An asparagine near the C-terminus of the target, a bacterial cupin type-2 domain-containing protein, stood out in this site: it lay in a loop where both CDR-H2 and CDR-H3 of the starting antibody Fv made hydrogen bonds to it. Every structure and binding outcome here was computed, and none was measured in an assay.

Target sequence: MDADQPVTLVRSTDRVEGEHTPGMKREQAIAVPGMWAGLVRTDAHTTTGWHHHADYETSIYVVHGSLRMDFGPGGTDTVQAGPGDFLHVPKGAIHREGNPGDEESQIIVVRAGSGPAVVNVDGPA

Starting Fv: VH: EVQLVESGAEVKKPGSSVKVSCKASGDSFKYFIISWVRQAPGQGLEWMGGITLYEDTTNYAQKFQGRVTITADESTSTAYMELSSLRSEDTAVYYCARVFQLEGVPPPQDNTMDVWGQGTTVTVSS VL: QSALTQPASVSGSLGQSVTISCTGSSSVNIGRNIVSWYQQHPGKAPNLMIYDSYRYPGVSNRFSGSKSGNTASLTISGLQAEDEADYYCSSVDSSYENVFGGGTKLTVL

The predicted pose of the binder on its target:
Amino acid sequence: MDADQPVTLVRSTDRVEGEHTPGMKREQAIAVPGMWAGLVRTDAHTTTGWHHHADYETSIYVVHGSLRMDFGPGGTDTVQAGPGDFLHVPKGAIHREGNPGDEESQIIVVRAGSGPAVVNVDGPA
Amino acid sequence: EVQLVESGAEVKKPGSSVKVSCKASGDSFKYFIISWVRQAPGQGLEWMGGITLYEDTTNYAQKFQGRVTITADESTSTAYMELSSLRSEDTAVYYCARVFQLEGVPPPQDNTMDVWGQGTTVTVSS
Amino acid sequence: QSALTQPASVSGSLGQSVTISCTGSSSVNIGRNIVSWYQQHPGKAPNLMIYDSYRYPGVSNRFSGSKSGNTASLTISGLQAEDEADYYCSSVDSSYENVFGGGTKLTVL
Repeated sequence: MDADQPVTLVRSTDRVEGEHTPGMKREQAIAVPGMWAGLVRTDAHTTTGWHHHADYETSIYVVHGSLRMDFGPGGTDTVQAGPGDFLHVPKGAIHREGNPGDEESQIIVVRAGSGPAVVNVDGPA
Repeated sequence: EVQLVESGAEVKKPGSSVKVSCKASGDSFKYFIISWVRQAPGQGLEWMGGITLYEDTTNYAQKFQGRVTITADESTSTAYMELSSLRSEDTAVYYCARVFQLEGVPPPQDNTMDVWGQGTTVTVSS
Repeated sequence: QSALTQPASVSGSLGQSVTISCTGSSSVNIGRNIVSWYQQHPGKAPNLMIYDSYRYPGVSNRFSGSKSGNTASLTISGLQAEDEADYYCSSVDSSYENVFGGGTKLTVL
């Protein structure tokens, strides 16, 4: 149908304001049907509440600082990622993430899928 | 792109009940949190309660506890609010609204409402 | 006693700026909870303008929100005739109920 759509460039200075939440600023680069991509800056010692992304999968790449993610049954599984690391968050996976470090972190987030981008929950079972 | 369409105006007698419907477009209804808000003539907005579809839980404002029942039917993407034992002061416009879910900021910290129905006028008169 | 206090009315001239305040009682912690601002024209449903200090997508950059202490503020710059409406703030009280301010009628002179 739209196979002739051009390649587009989003320069670092052309990212637009995305959703902001306490301690987290989102800079949108790409928003098309089926994909969102942006840079997320997270204040030191900031942690989100528990959520999932419904039918979106999420790829995270750490540019600067650190990222901690809690997940799994009872919320007891934990990973911590640093610059150069990737994380994959599957569809429906309940998690919470944050910046455990003492300086602002920067990550690239790519979401692929459909439906609502966020479903907040009390936690994993 | 999500729209909420409410049922038509109602005229009711004191002591009766009213049930307002709120139909969501699209196929994401099962992930919604739907709130109900009313506005009496010339008055402000008043929250009545809500339903979290994916947890199948309801909460009600204390003022309406015992008189309001909020339900939903996922097969028709429709939420319902029923108010019983109607009084003249229940004359109002009744809105349904979807809670705008901010990533990692669950209730109680956030009950922001981004998509609103058009409102249903309920008149209670003898 | 209203849990969120707004002035009953404010006015401003075309092209000027106005600020509408929303102050929480002891039962509302504006600093810990999201405060939202809604615009309502007569006969219409409310429209979300601001959540916390951020514009809802599609809202003009003439609208801005801020919070300090237990007070939130909505500022509208470059006032236009269509900005004449009622404005409500909303947050969550200590009993986890959604609460609205009493509303502010903005008149554009």

With each chain numbered sequentially, that asparagine was target Asn120. Heavy-chain Tyr54 and Gln101 hydrogen-bonded to its backbone, and heavy-chain Leu102, Gly104 and Val105 bonded to it through their own backbones. Heavy-chain Glu103 formed salt bridges with target Arg26 and Arg111, while the light chain met target Glu17 and His20.

The first design combined heavy-chain Ser28→Gly in CDR-H1 with light-chain Tyr54→Lys in CDR-L2. The sequence containing these changes was predicted to bind the target more loosely. Ser28 had only grazed target Gly115 and Pro116, and glycine still brushed Pro116. The lysine kept the tyrosine's contact with target His20 and added a salt bridge to Glu17. Elsewhere, heavy-chain Tyr31 and Tyr54 picked up target His52, but the latter let go of Asn120. The new contacts apparently did not cover the losses, and the starting Fv remained the working design.

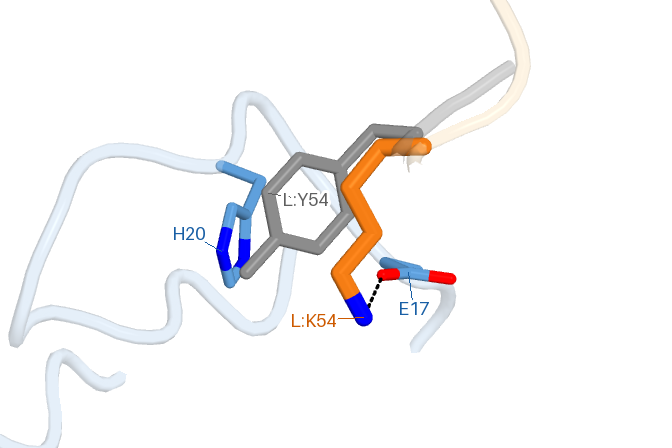
Light-chain Tyr54→Lys beside target Glu17 and His20, with the old side chain in gray, the new one in orange and target residues in blue. The close-ups each come from a single predicted structure, whose polar contacts are dashed; some don't hold up in repeat predictions, and the text doesn't count them.

Next came heavy-chain Glu55→Ser in CDR-H2 with heavy-chain Glu103→Pro in CDR-H3. Between this variant and the working design, the better predicted binder was the working design, by a wide margin. Glu55 had sat near the like charge of target Asp122. Glu103, besides its salt bridges, had hydrogen-bonded to target His51 and, through its backbone, to Glu19. The variant could not be placed reliably on the target, so its contacts were unknown. Proline has neither a carboxylate nor a backbone NH, which made it the likelier culprit, though the changes were not separated.

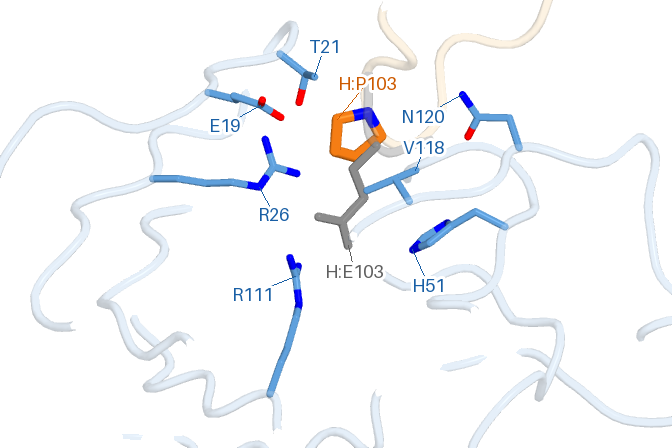
Heavy-chain Glu103→Pro with target Glu19, Thr21, Arg26, His51, Arg111, Val118 and Asn120.

Another design paired heavy-chain Tyr31→His in CDR-H1 with heavy-chain Glu103→Asp. Following these changes, the Fv was expected to bind far more weakly, and both were dropped. No trustworthy bound arrangement emerged. Tyr31 had rested against target Ala54, Pro116 and Val119, a nonpolar patch that a smaller, more polar ring might cover poorly. Aspartate kept the charge at position 103 but, being a methylene shorter, may have struggled to reach the target's arginines. Either change, or both, could have been responsible.

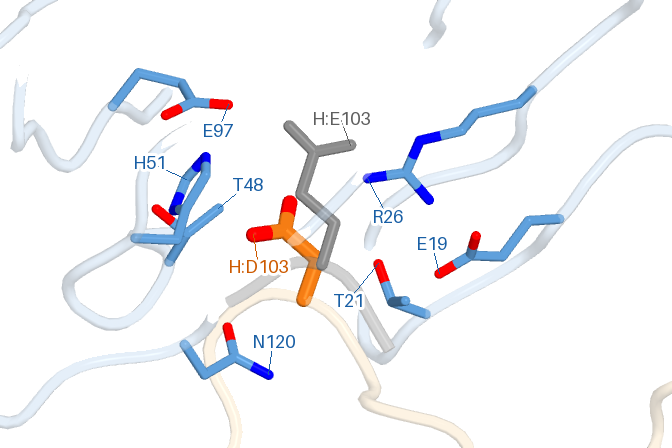
Heavy-chain Glu103→Asp, overlaid on the working design's pose, with target residues including Glu19, Arg26, His51 and Glu97.

Heavy-chain Pro108→Ser and Thr112→Val were then made together in CDR-H3. This variant gave a gain in predicted affinity and became the working design. Neither position touched the target consistently, before or after. Nearby, heavy-chain Pro107 began to press against target Asn120, while heavy-chain Val105 lost contact with target Thr21. That suggested an indirect effect on loop shape, which could not be assigned to either change alone.

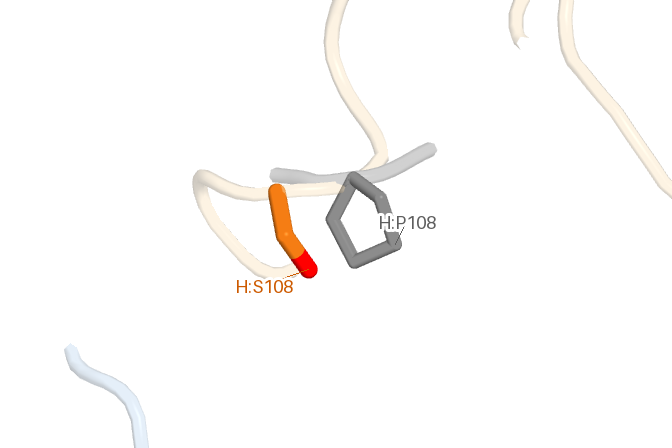
Heavy-chain Pro108→Ser, with no target residue near enough to be drawn.

On that background, light-chain Tyr54→Phe seemed to do little or nothing to predicted binding, and tyrosine was retained. Phenylalanine lay against target His20 just as tyrosine had. The two differ only by a hydroxyl, so that group probably contributed little here.

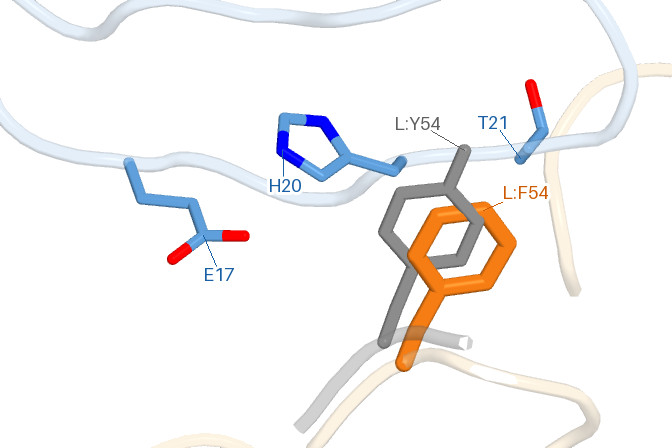
Light-chain Tyr54→Phe with target Glu17, His20 and Thr21.

The neighbouring change was light-chain Arg55→Ala, and the bottom line was that computed binding was essentially unaffected. The arginine had formed a salt bridge with target Glu17 in the starting Fv, but in the working design it only skimmed that residue. Alanine made no lasting contact at all. There was apparently little left to lose, and with nothing gained, arginine stayed.

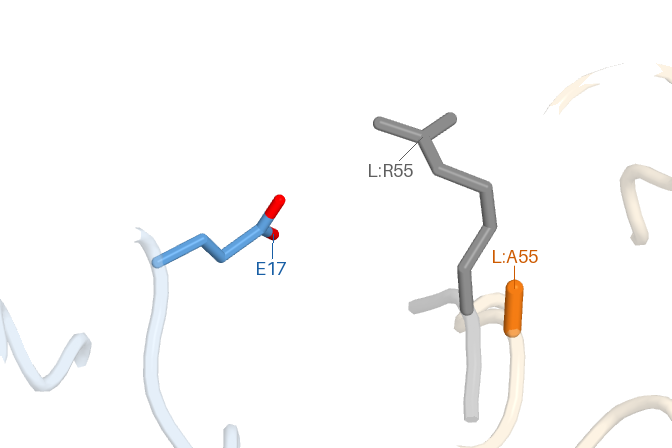
Light-chain Arg55→Ala with target Glu17.

Light-chain Tyr54→Lys then appeared on its own. The sequence containing it was modelled as binding more loosely and was set aside. Lysine still touched target His20, this time with no salt bridge to Glu17, so the contact partners alone did not explain the drop. Read alongside the phenylalanine result, it suggested that a flat aromatic ring suited the histidine better than a flexible, charged chain.

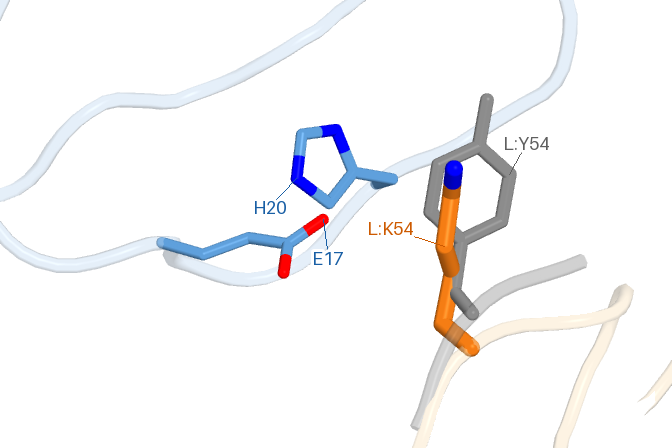
Light-chain Tyr54→Lys with target Glu17 and His20.

Back in CDR-H3, the next change was heavy-chain Pro107→Ile. Of the working design and this variant, the better predicted binder was the variant, which was carried forward. Proline by then lay against target Asn120 and Val121, and isoleucine kept the same partners. The only new feature was heavy-chain Glu103 nearing the like charge of target Glu19, hardly a reason for a gain. A branched hydrophobic side chain may have fitted target Val121 more snugly, or removing proline may have let the loop settle.

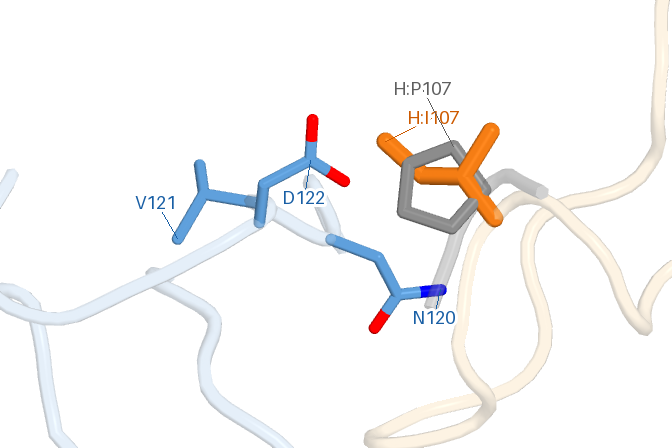
Heavy-chain Pro107→Ile with target Asn120, Val121 and Asp122.

Following heavy-chain Leu102→Phe in the same loop, the Fv was predicted to bind more weakly, so leucine was kept. The backbone hydrogen bond to target Asn120 survived, but phenylalanine lost leucine's packing against target Glu19, and heavy-chain Ile107 came away from target Val121. The larger, rigid ring plausibly fitted this spot badly and disturbed the loop further along.

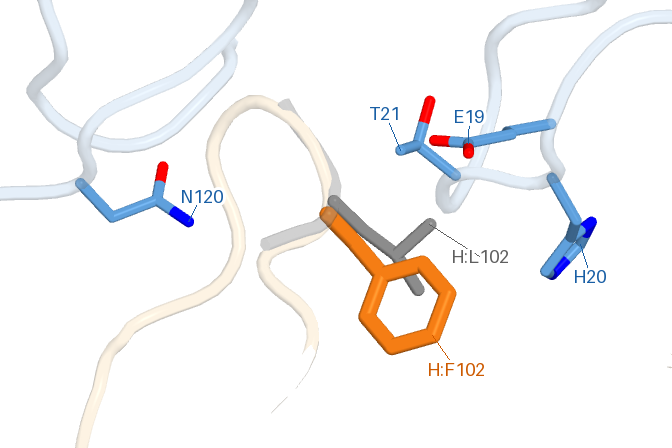
Heavy-chain Leu102→Phe with target Glu19, His20, Thr21 and Asn120.

The next design carried heavy-chain Ser28→Asn in CDR-H1, heavy-chain Asp110→Leu in CDR-H3 and light-chain Ser53→Thr in CDR-L2. This variant brought a gain in predicted affinity and took over as the working design. Asn28 packed against target Pro116, which serine had only brushed. Leu110 reached target Asn120, whereas aspartate had made no stable contact. Light-chain position 53 had no regular target partner either way. Heavy-chain Gln101 also gained a hydrogen bond to target Asn120, heavy-chain Leu102 reached target Thr21, and heavy-chain Glu103 no longer crowded the charge of target Glu19. Fuller packing around the target's C-terminal loop was a reasonable explanation, but no single change could take the credit.

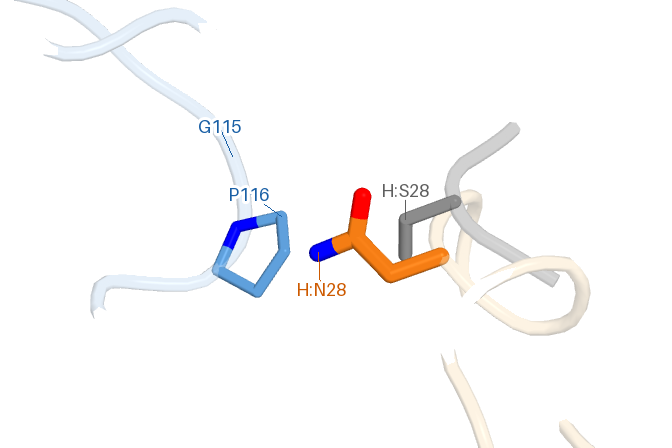
Heavy-chain Ser28→Asn with target Gly115 and Pro116.

Heavy-chain Tyr31→Gln and Val105→Gln came next. Together they seemed to hurt predicted binding badly, and neither was kept. Gln31 still touched target Pro116 and Val119 but lost Ala54, while Gln105 retained the backbone bond to target Asn120. Heavy-chain Gln101 lost its recently gained bond to that asparagine, and heavy-chain Leu102 left target Glu19. New packing appeared between heavy-chain Phe100 and target Glu19, heavy-chain Ile107 and target Asp122, and light-chain Ile34 and target Pro22. Replacing largely nonpolar side chains with amides may have shifted the interface into a poorer fit, though each change's share was unclear.

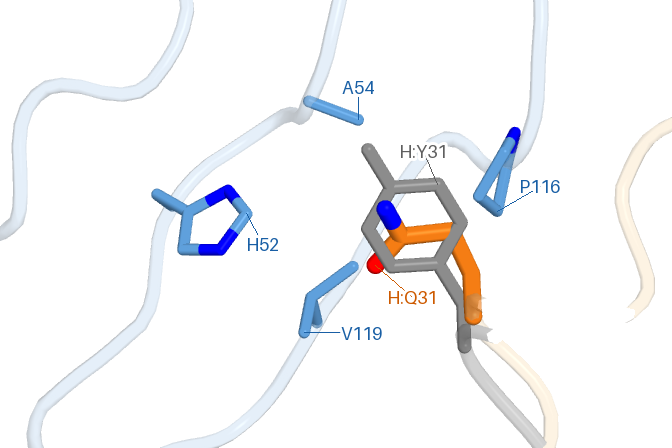
Heavy-chain Tyr31→Gln with target His52, Ala54, Pro116 and Val119.

For heavy-chain Glu103→Val, made alone, the bottom line was poorer computed binding, and glutamate stayed. Valine still nestled against target Arg26, His51 and Val118, but the salt bridges, the hydrogen bond to His51 and the contact with His53 were gone. Its backbone bonded to target Thr21 instead of Glu19, and heavy-chain Leu102 lost its packing against both. The pocket therefore appeared to favor a carboxylate that could pair with its arginines, even with target Glu97 nearby.

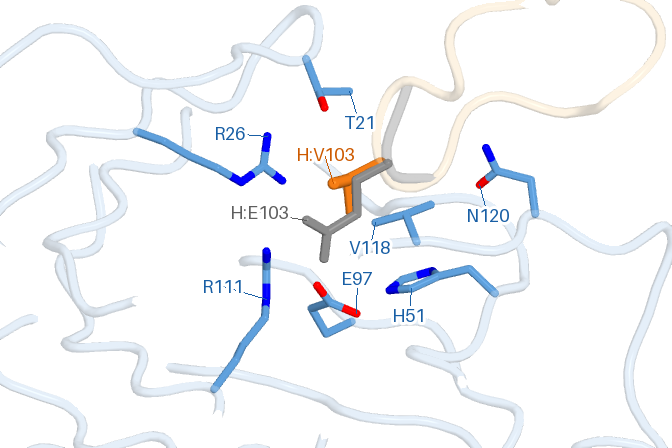
Heavy-chain Glu103→Val with target residues including Thr21, Arg26, His51, Glu97, Arg111 and Val118.

The sequence containing heavy-chain Tyr31→Trp was predicted to bind with about unchanged tightness, leaving the working design as it was. Tryptophan covered target Ala54, Pro116 and Val119, as tyrosine had, and also reached His52. Either large aromatic seemed adequate for this patch, and the extra contact brought no clear benefit.

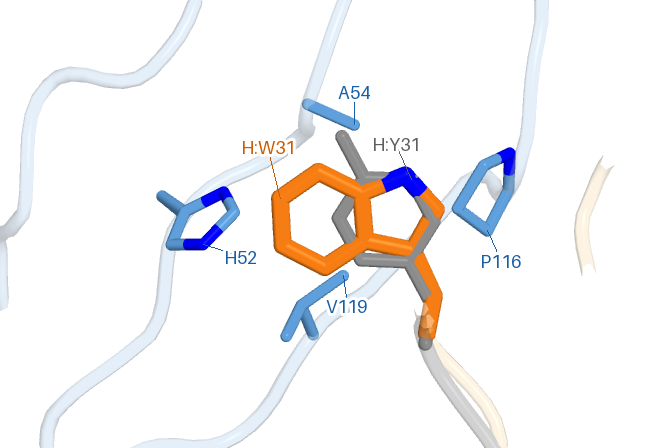
Heavy-chain Tyr31→Trp with target His52, Ala54, Pro116 and Val119.

Heavy-chain Tyr31→Glu, Gln101→Asn and Leu102→Arg were combined in another design. Of this variant and the working design, the working design was by far the better predicted binder. The variant had no dependable placement, so only the old contacts offered clues. Glutamate put a charge where tyrosine had covered a nonpolar patch, and asparagine shortened a side chain that had bonded to target Asn120. Arginine replaced leucine's compact packing against target Glu19 and Thr21 with a long, charged group. Any of these could have contributed.

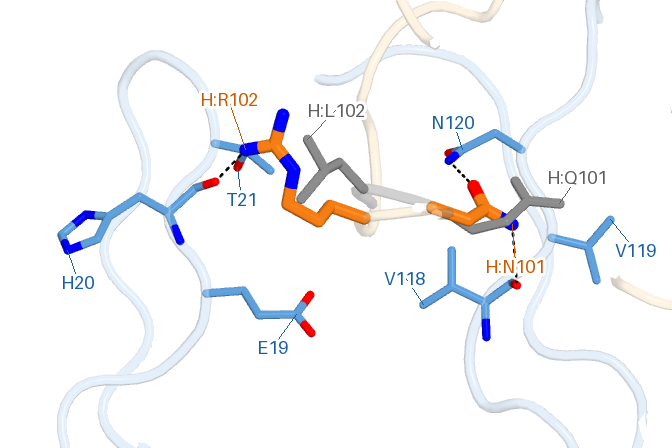
Heavy-chain Leu102→Arg and Gln101→Asn with target Glu19, His20, Thr21, Val118, Val119 and Asn120.

The best design overall carried heavy-chain Ser28→Asn, Pro107→Ile, Pro108→Ser, Asp110→Leu and Thr112→Val, plus light-chain Ser53→Thr. It was predicted to bind far better than the starting Fv, with a confidently modelled interface.

Final Fv: VH: EVQLVESGAEVKKPGSSVKVSCKASGDNFKYFIISWVRQAPGQGLEWMGGITLYEDTTNYAQKFQGRVTITADESTSTAYMELSSLRSEDTAVYYCARVFQLEGVPISQLNVMDVWGQGTTVTVSS VL: QSALTQPASVSGSLGQSVTISCTGSSSVNIGRNIVSWYQQHPGKAPNLMIYDTYRYPGVSNRFSGSKSGNTASLTISGLQAEDEADYYCSSVDSSYENVFGGGTKLTVL

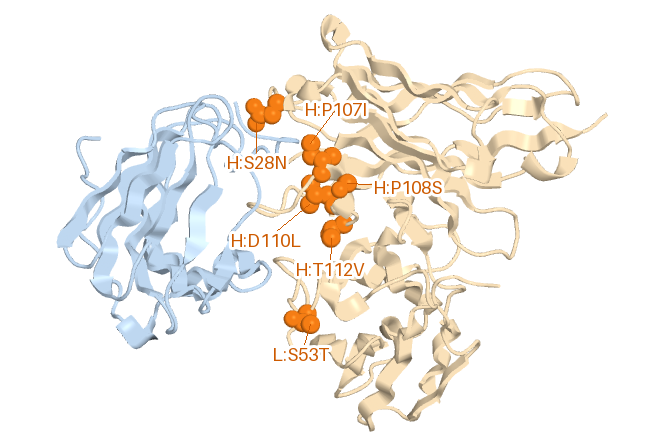
The whole final complex, with the target in pale blue, the Fv in pale orange and side chains that differ from the start as orange spheres.

For this target, the predictions favored an interface built around CDR-H3. That meant glutamate at heavy-chain 103 to meet target Arg26, Arg111 and His51, leucine at heavy-chain 102 against target Glu19 and Thr21, and hydrogen bonds to target Asn120 from heavy-chain Tyr54, Gln101 and the CDR-H3 backbone. Isoleucine at heavy-chain 107 was the only gain isolated to a single change, while heavy-chain Asn28 and Leu110 added packing as part of a favored group. Large aromatics suited heavy-chain 31, over target Ala54, Pro116 and Val119, and light-chain 54, against target His20. Light-chain Arg55 looked dispensable.

The predictions argued against valine at heavy-chain 103, phenylalanine at heavy-chain 102 and lysine at light-chain 54. Proline or aspartate at heavy-chain 103 and smaller polar or charged residues at heavy-chain 31 also looked worth avoiding, although that evidence came only from combined changes.